# A nanobody against ferrous iron transport protein A

A phenylalanine sat on one strand of the target, its aromatic ring surrounded by lysines and glutamates. That was the site a nanobody faced on ferrous iron transport protein A, from Bacteria candidate phyla. Every structure here was a computed model, and every outcome a prediction drawn from those models, with nothing measured.

The target: MKGWKRFQKILTKEPRLFFMEKRMKLTDLRQGEKAKVLSLFGGANFVCKVKNMGITEECFIEVLKNDGRGPLIIKQDGSKIVIGRMMASRIEVEKL

The starting nanobody: QVQLVESGGGLVQPGGSLRLSCAASRSVSSFLVVGWYRQAPGKERESVASHVQGQPARYADSVKGRFTISRDNAKNTVYLQMNSLKPEDTAVYYCTTVEDSAMRQSWGQGTQVTVSS

Predicted starting complex, target first:
Amino acid sequence: MKGWKRFQKILTKEPRLFFMEKRMKLTDLRQGEKAKVLSLFGGANFVCKVKNMGITEECFIEVLKNDGRGPLIIKQDGSKIVIGRMMASRIEVEKL
Amino acid sequence: QVQLVESGGGLVQPGGSLRLSCAASRSVSSFLVVGWYRQAPGKERESVASHVQGQPARYADSVKGRFTISRDNAKNTVYLQMNSLKPEDTAVYYCTTVEDSAMRQSWGQGTQVTVSS
């Protein structure tokens, strides 16, 4: 029974680390990293704007530029997309 | 561009098996990602299985242990082996691929899977 309680404690102690590695913000990706888009966090206007740029749930992207300051440049479906950091911070991805 | 043609769908009883095939017009070894999505009536499309080149395959929790994605380079085909089928698996299944260099995604037209007694 002690092993079971320690096992439960480990699982509950590190849930944020487990979830953060699975879910990242687009702004957390480095140049050359590839990811699947998981979620768009915002109201209907934000979601519509991001989708009009070509970024949707379950699509795949590669980060071409992210220097930590200016907008990101990503590749999606043969196109380069420039996206501001505020918008990119509301996009969750799973790194491939 | 890349053409994808699914086959192998049909009507099957609960507990049965089907193997879906997705024939590609290019070598399946060249794709960064191959995957299967499904859409049931009145529901949003959902990822079922995916394989990123060089990584283990990934599955939705609802199909894990029952479904297997694979690539057959000799036949230029992606498979989805579906075992222990349930009525909840009833959907149109879509094959998808992603090229590495362009991050370009292609989709098939879909194949119907119906699990009913």
């Amino acid at each position: 029974m002690k092993g079971w309680k320690r096992f439960q404690k480990i699982l509950t102690k590190e849930p944020r680390l487990f979830f953060m590695e699975k879910r990242m913000k687009l702004t957390d990706l480095r140049q050359g990293e590839k990811a699947k888009v998981l979620s768009l966090f915002g109201g209907a206007n934000f979601v519509c704007k991001v989708k009009n740029m070509g970024i949707t749930e379950e699509c795949f992207i590669e980060v071409l530029k992210n220097d930590g300051r200016g907008p990101l440049i990503i590749k999606q479906d043969g196109s380069k997309i420039v996206i501001g950091r505020m918008m990119a911070s509301r996009i969750e991805v799973e790194k491939l | 561009q890349v053409q994808l043609v699914e086959s192998g769908g049909g009507l099957v009883q609960p507990g049965g098996s089907l193997r879906l095939s997705c024939a590609a017009s290019r070598s399946v070894s060249s794709f960064l990602v191959v995957g299967w999505y499904r859409q049931a009536p009145g529901k949003e499309r959902e990822s079922v299985a995916s394989h990123v080149q060089g990584q283990p395959a990934r599955y939705a929790d609802s199909v894990k242990g029952r479904f297997t994605i694979s690539r057959d380079n000799a036949k230029n085909t992606v498979y989805l082996q579906m075992n222990s089928l349930k009525p909840e698996d009833t959907a149109v299944y879509y094959c998808t691929t992603v090229e590495d260099s362009a991050m370009r995604q292609s989709w098939g037209q879909g194949t119907q899977v119906t699990v009913s007694s």

Numbering runs sequentially along each chain, without an antibody scheme. At the outset, the binder's V33, V98 and Q105 surrounded that phenylalanine, F60, while the binder's M103 lay against target residues K34, F60, I61, E62 and K75. Each round changed the best design so far, which we'll call the parent.

## The phenylalanine and the rim of the site

In the first round, introducing V33->I and D100->F brought a steep decline in predicted binding. The binder's V33, in CDR1, had rested on F60, and its D100, in CDR3, had formed a salt bridge with the target's K34. The variant could not be docked reliably. Losing the charge pair was a plausible cause, though the substitutions were not separated.

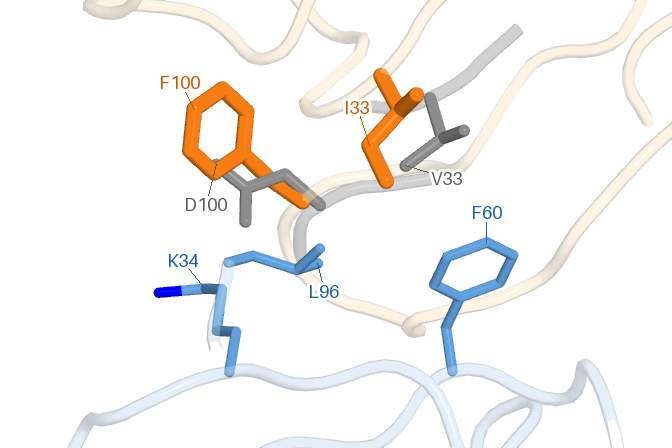
V33->I and D100->F near target K34, F60 and L96, with old side chains gray, new ones orange and target residues blue. Each close-up shows one of several predicted models, with close polar atoms joined by dashes; some don't hold up in repeat predictions, and the text doesn't count them.

Predicted affinity after V33->W and R58->K improved. Tryptophan kept the F60 contact with a broader surface. In CDR2, lysine formed a salt bridge with the target's E94, which arginine had only grazed, although it also came near the like-charged target K22. The binder's L32 now reached K34 too. Either substitution might have helped, and both entered the parent.

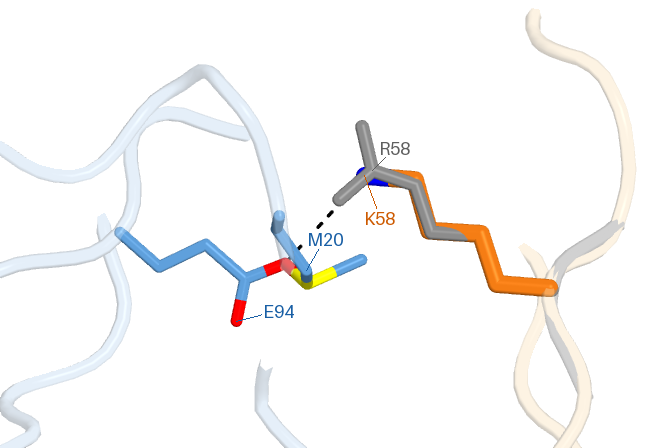
R58->K near target M20 and E94, with the old binder laid onto the new pose.

Next came Q53->L, which appeared to leave modeled binding about where it was. Neither side chain at this CDR2 position held a lasting contact with the target, and the parent stayed.

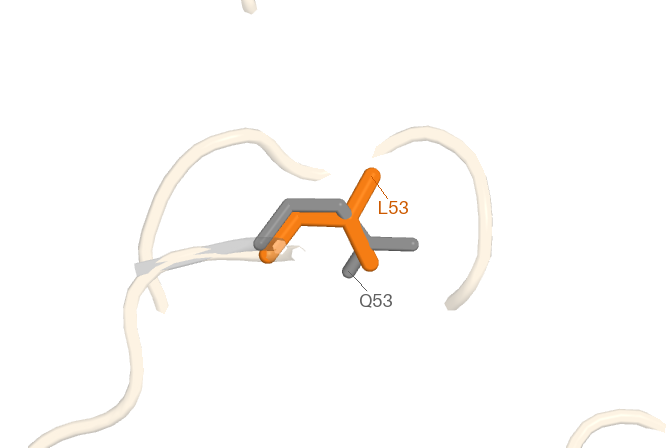
Q53->L, with no target residue close enough to draw.

Q53->I, applied to the same parent, yielded a roughly equivalent binder in the prediction. Isoleucine also made no consistent contact, so its branched shape presumably had nothing to fit against. It was not kept.

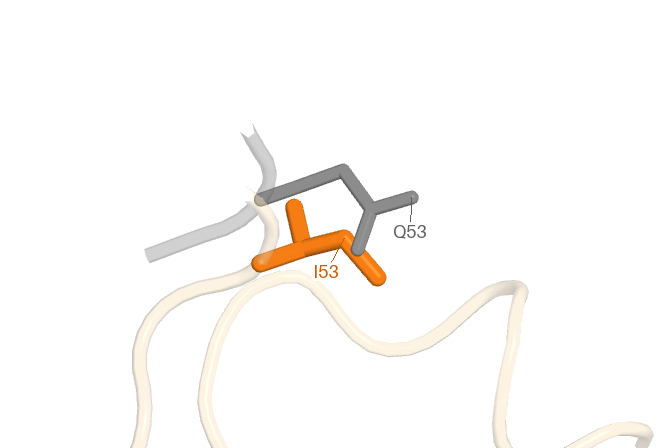
Q53->I, with no target residue near enough to show.

## CDR3 and the target's loop

If S101->P and R104->G were made, the binder was expected to bind far worse. The binder's S101 had made a backbone hydrogen bond to target K75. Its R104 had lain against target D77, forming a salt bridge and a hydrogen bond to that residue's backbone. No dependable pose remained. Proline restricts the backbone and glycine cannot pair with an acid, so either could have unsettled CDR3.

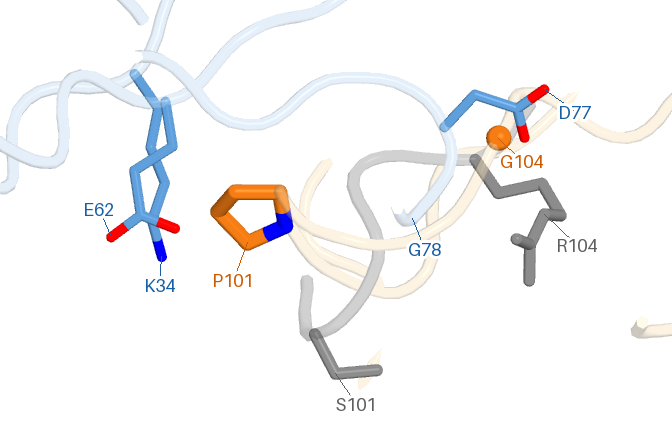
S101->P and R104->G near target K34, E62, D77 and G78, with the variant laid onto the parent's pose.

Introducing Q53->L, K58->R and A102->T gave an improvement in predicted binding. The restored arginine now paired with target E94, without lysine's close approach to K22. Threonine kept alanine's backbone hydrogen bonds to target D77 and G78, while the binder's M103 lost its own to D77. L53 still had no steady partner and had been neutral alone, which pointed tentatively to the other two. All three were carried forward.

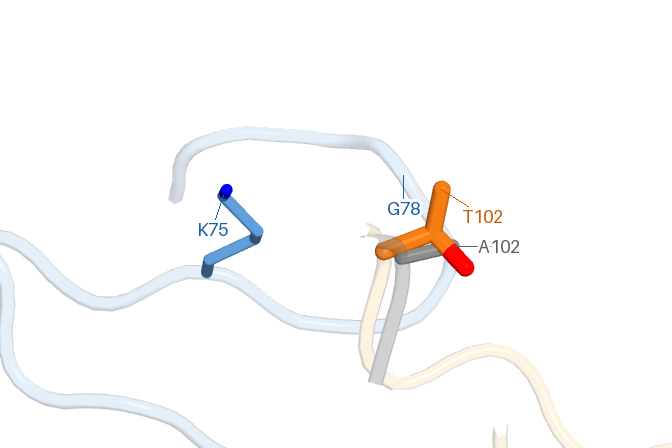
A102->T beside target K75 and G78.

## CDR1 and the hydrophobic patch

Computed affinity after L32->F, V98->T and S101->T was sharply reduced. Yet the binder's position 32 still touched target K34 and L96, position 98 still touched F60, and position 101 kept its bond to K75. The contacts did not explain the drop, though a hydroxyl at 98 may have suited the aromatic ring poorly.

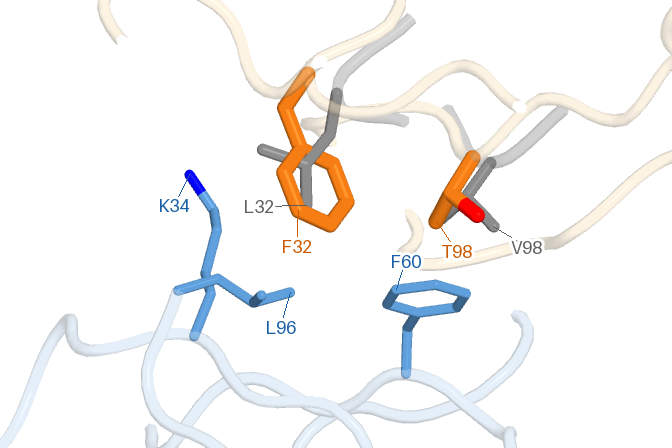
L32->F and V98->T near target K34, F60 and L96.

The next model carried W33->V, P56->E and Q105->K, and binding appeared essentially unaffected. Valine met the target's F60 as tryptophan had, position 56 in CDR2 found no regular partner, and lysine, like glutamine, only brushed target E58 and F60. The parent was retained.

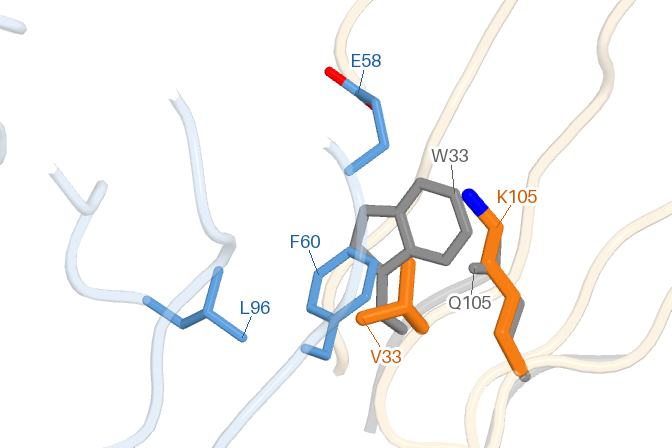
W33->V and Q105->K near target E58, F60 and L96.

L32->I and V98->Y yielded a much looser predicted binder. Isoleucine kept the target's L96 but lost K34, tyrosine reached L96 as well as F60, and the pose shifted. The binder's W33 gained contacts with target K36, E94 and L96, but its S101 and T102 lost their backbone bonds to K75, D77 and G78. Perhaps the bulky tyrosine had levered CDR3 away, at a cost the new contacts could not repay.

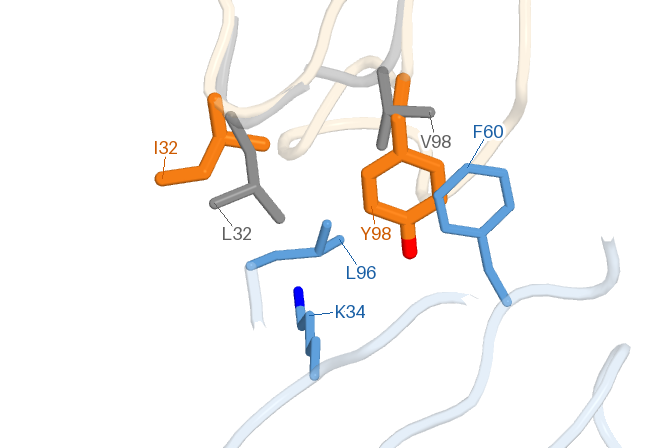
V98->Y and L32->I near target K34, F60 and L96, with the old binder laid onto the new pose.

With L32->V alone, the binder was expected to bind better. Leucine had pressed against target K34 and L96, whereas valine only skimmed K34, and the binder's Q105 now settled onto F60. A smaller residue here may have let the neighboring loops seat more comfortably. This became the parent.

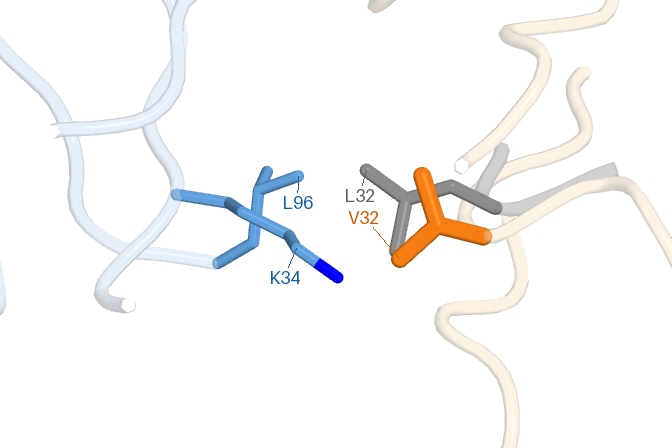
L32->V beside target K34 and L96.

## The CDR3 tip and the CDR2 flank

Introducing W33->I, S101->D and M103->L produced a large decline in modeled binding. Isoleucine preserved the contacts with target F60 and L96, and aspartate kept the backbone bond to K75. Leucine, however, fell short of K75, which the longer methionine had reached, and the binder's V52 came off L96. Lost reach was one candidate, and a new negative charge near the target's E62 and D77 was another.

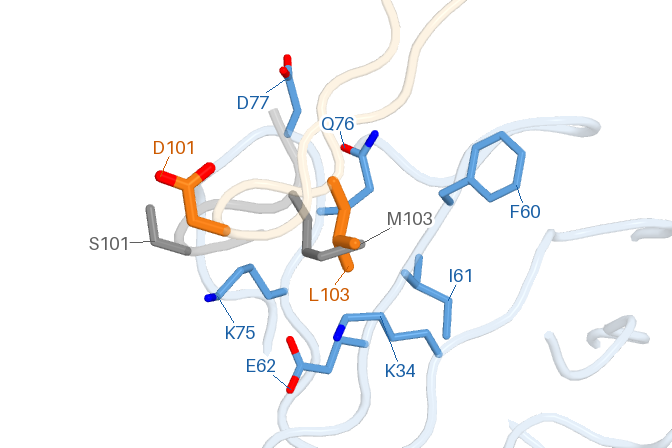
M103->L and S101->D among target K34, F60, I61, E62, K75, Q76 and D77.

Predicted affinity after W33->N, D100->F and R104->S fell steeply, and the model found no convincing placement. These substitutions removed a large ring from the target's F60 and L96, along with the partners of its K34 and D77. D100->F had now featured in two heavy losses, though never alone.

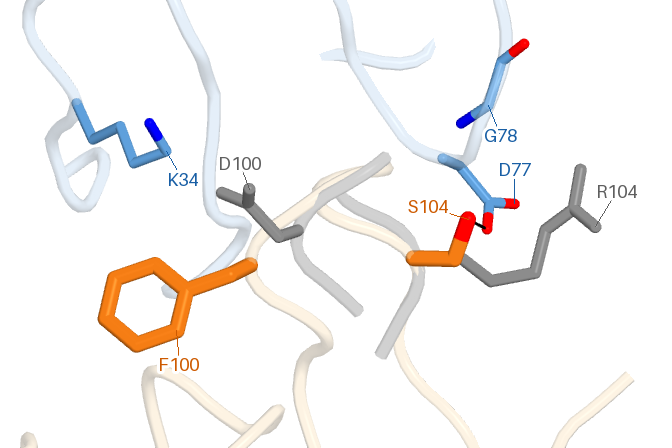
R104->S and D100->F near target K34, D77 and G78.

We then come to W33->D, V52->I and T102->I, which appeared to impair modeled binding severely. Aspartate put a charge against the target's F60 and lost L96, while I52 still touched L96. I102 kept its backbone bonds but no longer nestled against target G78. The binder's M103 regained its backbone bond to D77 but left E62 and K75, and its Q105 left F60. The damage seemed spread across the interface.

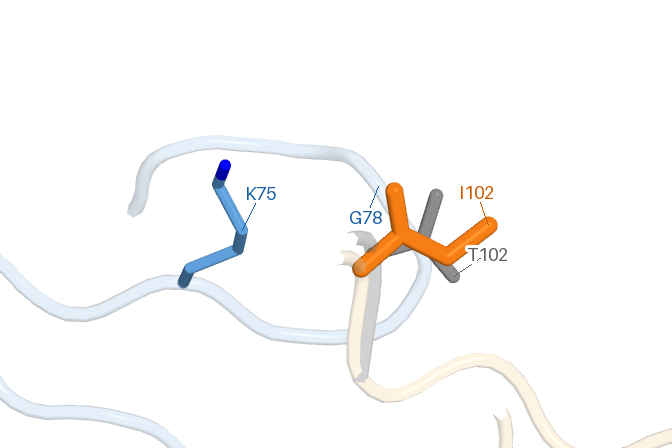
T102->I beside target K75 and G78.

R58->Q, V98->I and R104->N yielded a far weaker predicted binder, with no trustworthy pose. Neutral amides replaced the arginines that had paired with target E94 and D77, and a larger side chain replaced the valine against F60. Losing those salt bridges was a reasonable explanation, but crowding at 98 could also have contributed.

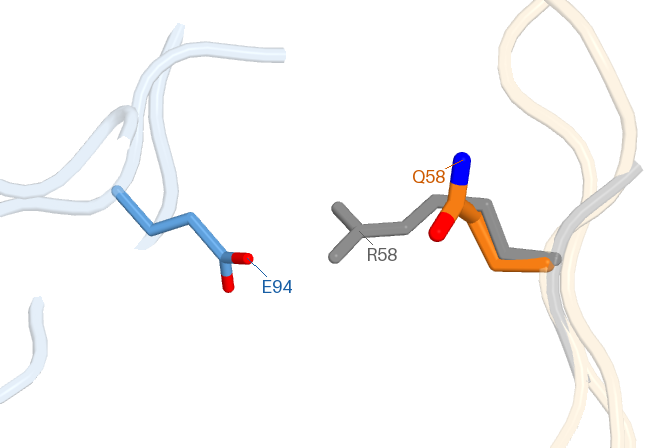
R58->Q near target E94, with the variant laid onto the parent's pose.

If V52->I, R58->Y and T102->S were made, the binder was expected to bind much worse. In the parent, these positions had met the target's L96, E94 and G78 respectively, but the variant's placement was too uncertain to read. Tyrosine could not supply the positive charge for E94, although the other two substitutions remained suspects.

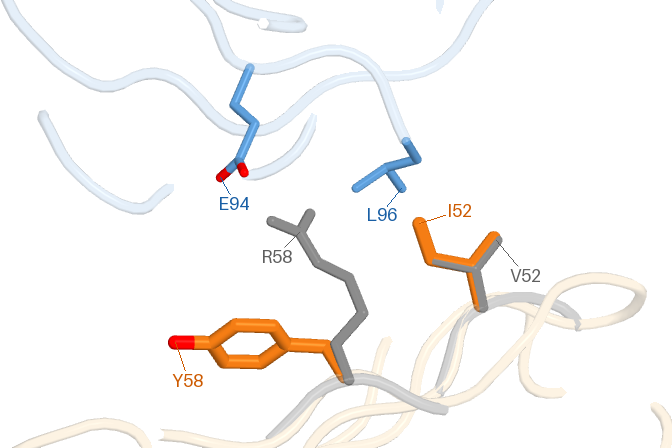
R58->Y and V52->I near target E94 and L96, with the variant laid onto the parent's pose.

## The charged neighbors of the phenylalanine

Introducing W33->V and Q105->R gave no appreciable shift in predicted binding. Valine kept the contacts with target F60 and L96. Arginine stayed on F60 and added a salt bridge and a hydrogen bond to the backbone of target E58, which also gained a hydrogen bond from the binder's framework Y37. The smaller residue at 33 may have offset those gains, and the parent stood.

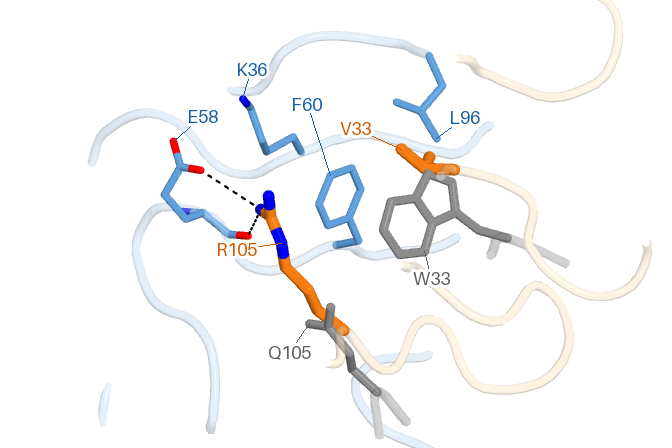
Q105->R and W33->V near target K36, E58, F60 and L96.

Computed affinity after P56->E, D100->E and Q105->R improved. The binder's R105 and Y37 engaged target E58 as before, this time with W33 in place. The longer E100 kept the salt bridge to target K34 and also lay along its side chain. E56 had no steady partner, while the binder's R58 now leaned on target K22. The fuller charge pairing probably helped, though no substitution was isolated, and all three joined the parent.

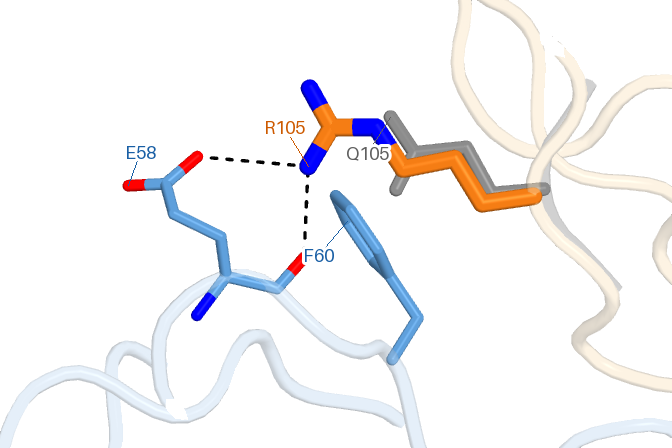
Q105->R beside target E58 and F60.

M103->R, modeled on its own, appeared to impair binding drastically and left no credible pose. Methionine had fitted among target F60, I61, K34, E62 and K75. Arginine presumably forced a bulky positive group into a partly nonpolar space flanked by lysines, and the nearby glutamate did not make up for it.

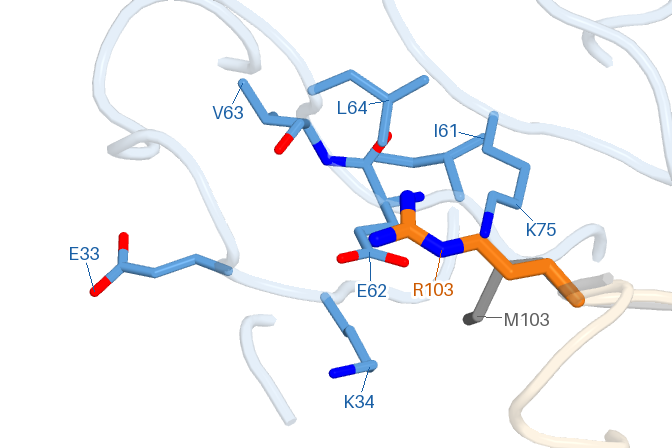
M103->R among target K34, I61, E62 and K75, with the variant laid onto the parent's pose.

## What the target wants

The best design was therefore the parent made with P56->E, D100->E and Q105->R, which also carried L32->V, V33->W, Q53->L and A102->T. It was predicted to bind far better than the start, with a confidently modeled interface.

Its sequence: QVQLVESGGGLVQPGGSLRLSCAASRSVSSFVWVGWYRQAPGKERESVASHVLGQEARYADSVKGRFTISRDNAKNTVYLQMNSLKPEDTAVYYCTTVEESTMRRSWGQGTQVTVSS

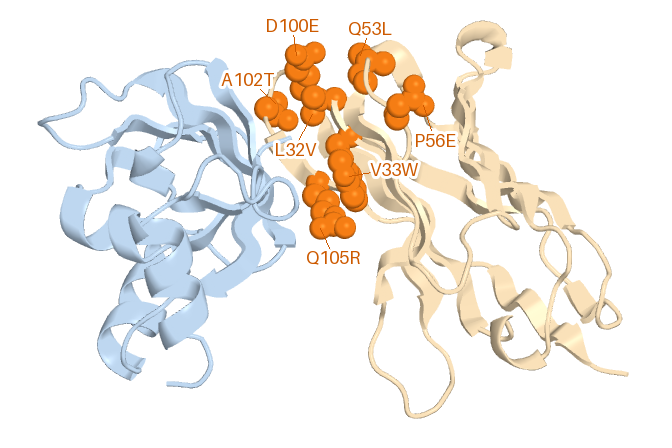
The final complex, with the target pale blue, the binder pale orange and side chains that differ from the start as orange spheres.

The predictions favored hydrophobic cover for the target's F60 and L96: methionine at binder position 103, valine at 98 and 52, and tryptophan at 33, where valine also seemed tolerable. A small valine was preferred at 32. Around that center they favored opposite charges, with an acid at 100 for target K34 and arginines at 58, 104 and 105 for target E94, D77 and E58. Lysine also served at 58. The binder's S101 and T102 held target K75, D77 and G78 through backbone hydrogen bonds, while positions 53 and 56 seemed to matter little.

The clearest thing to avoid was arginine at 103. Since the other evidence came from combined substitutions, the predictions argued more tentatively against removing the charges at 58, 100 or 104, making 33 small and polar, replacing the valine at 98, or disturbing the CDR3 backbone along the target's loop.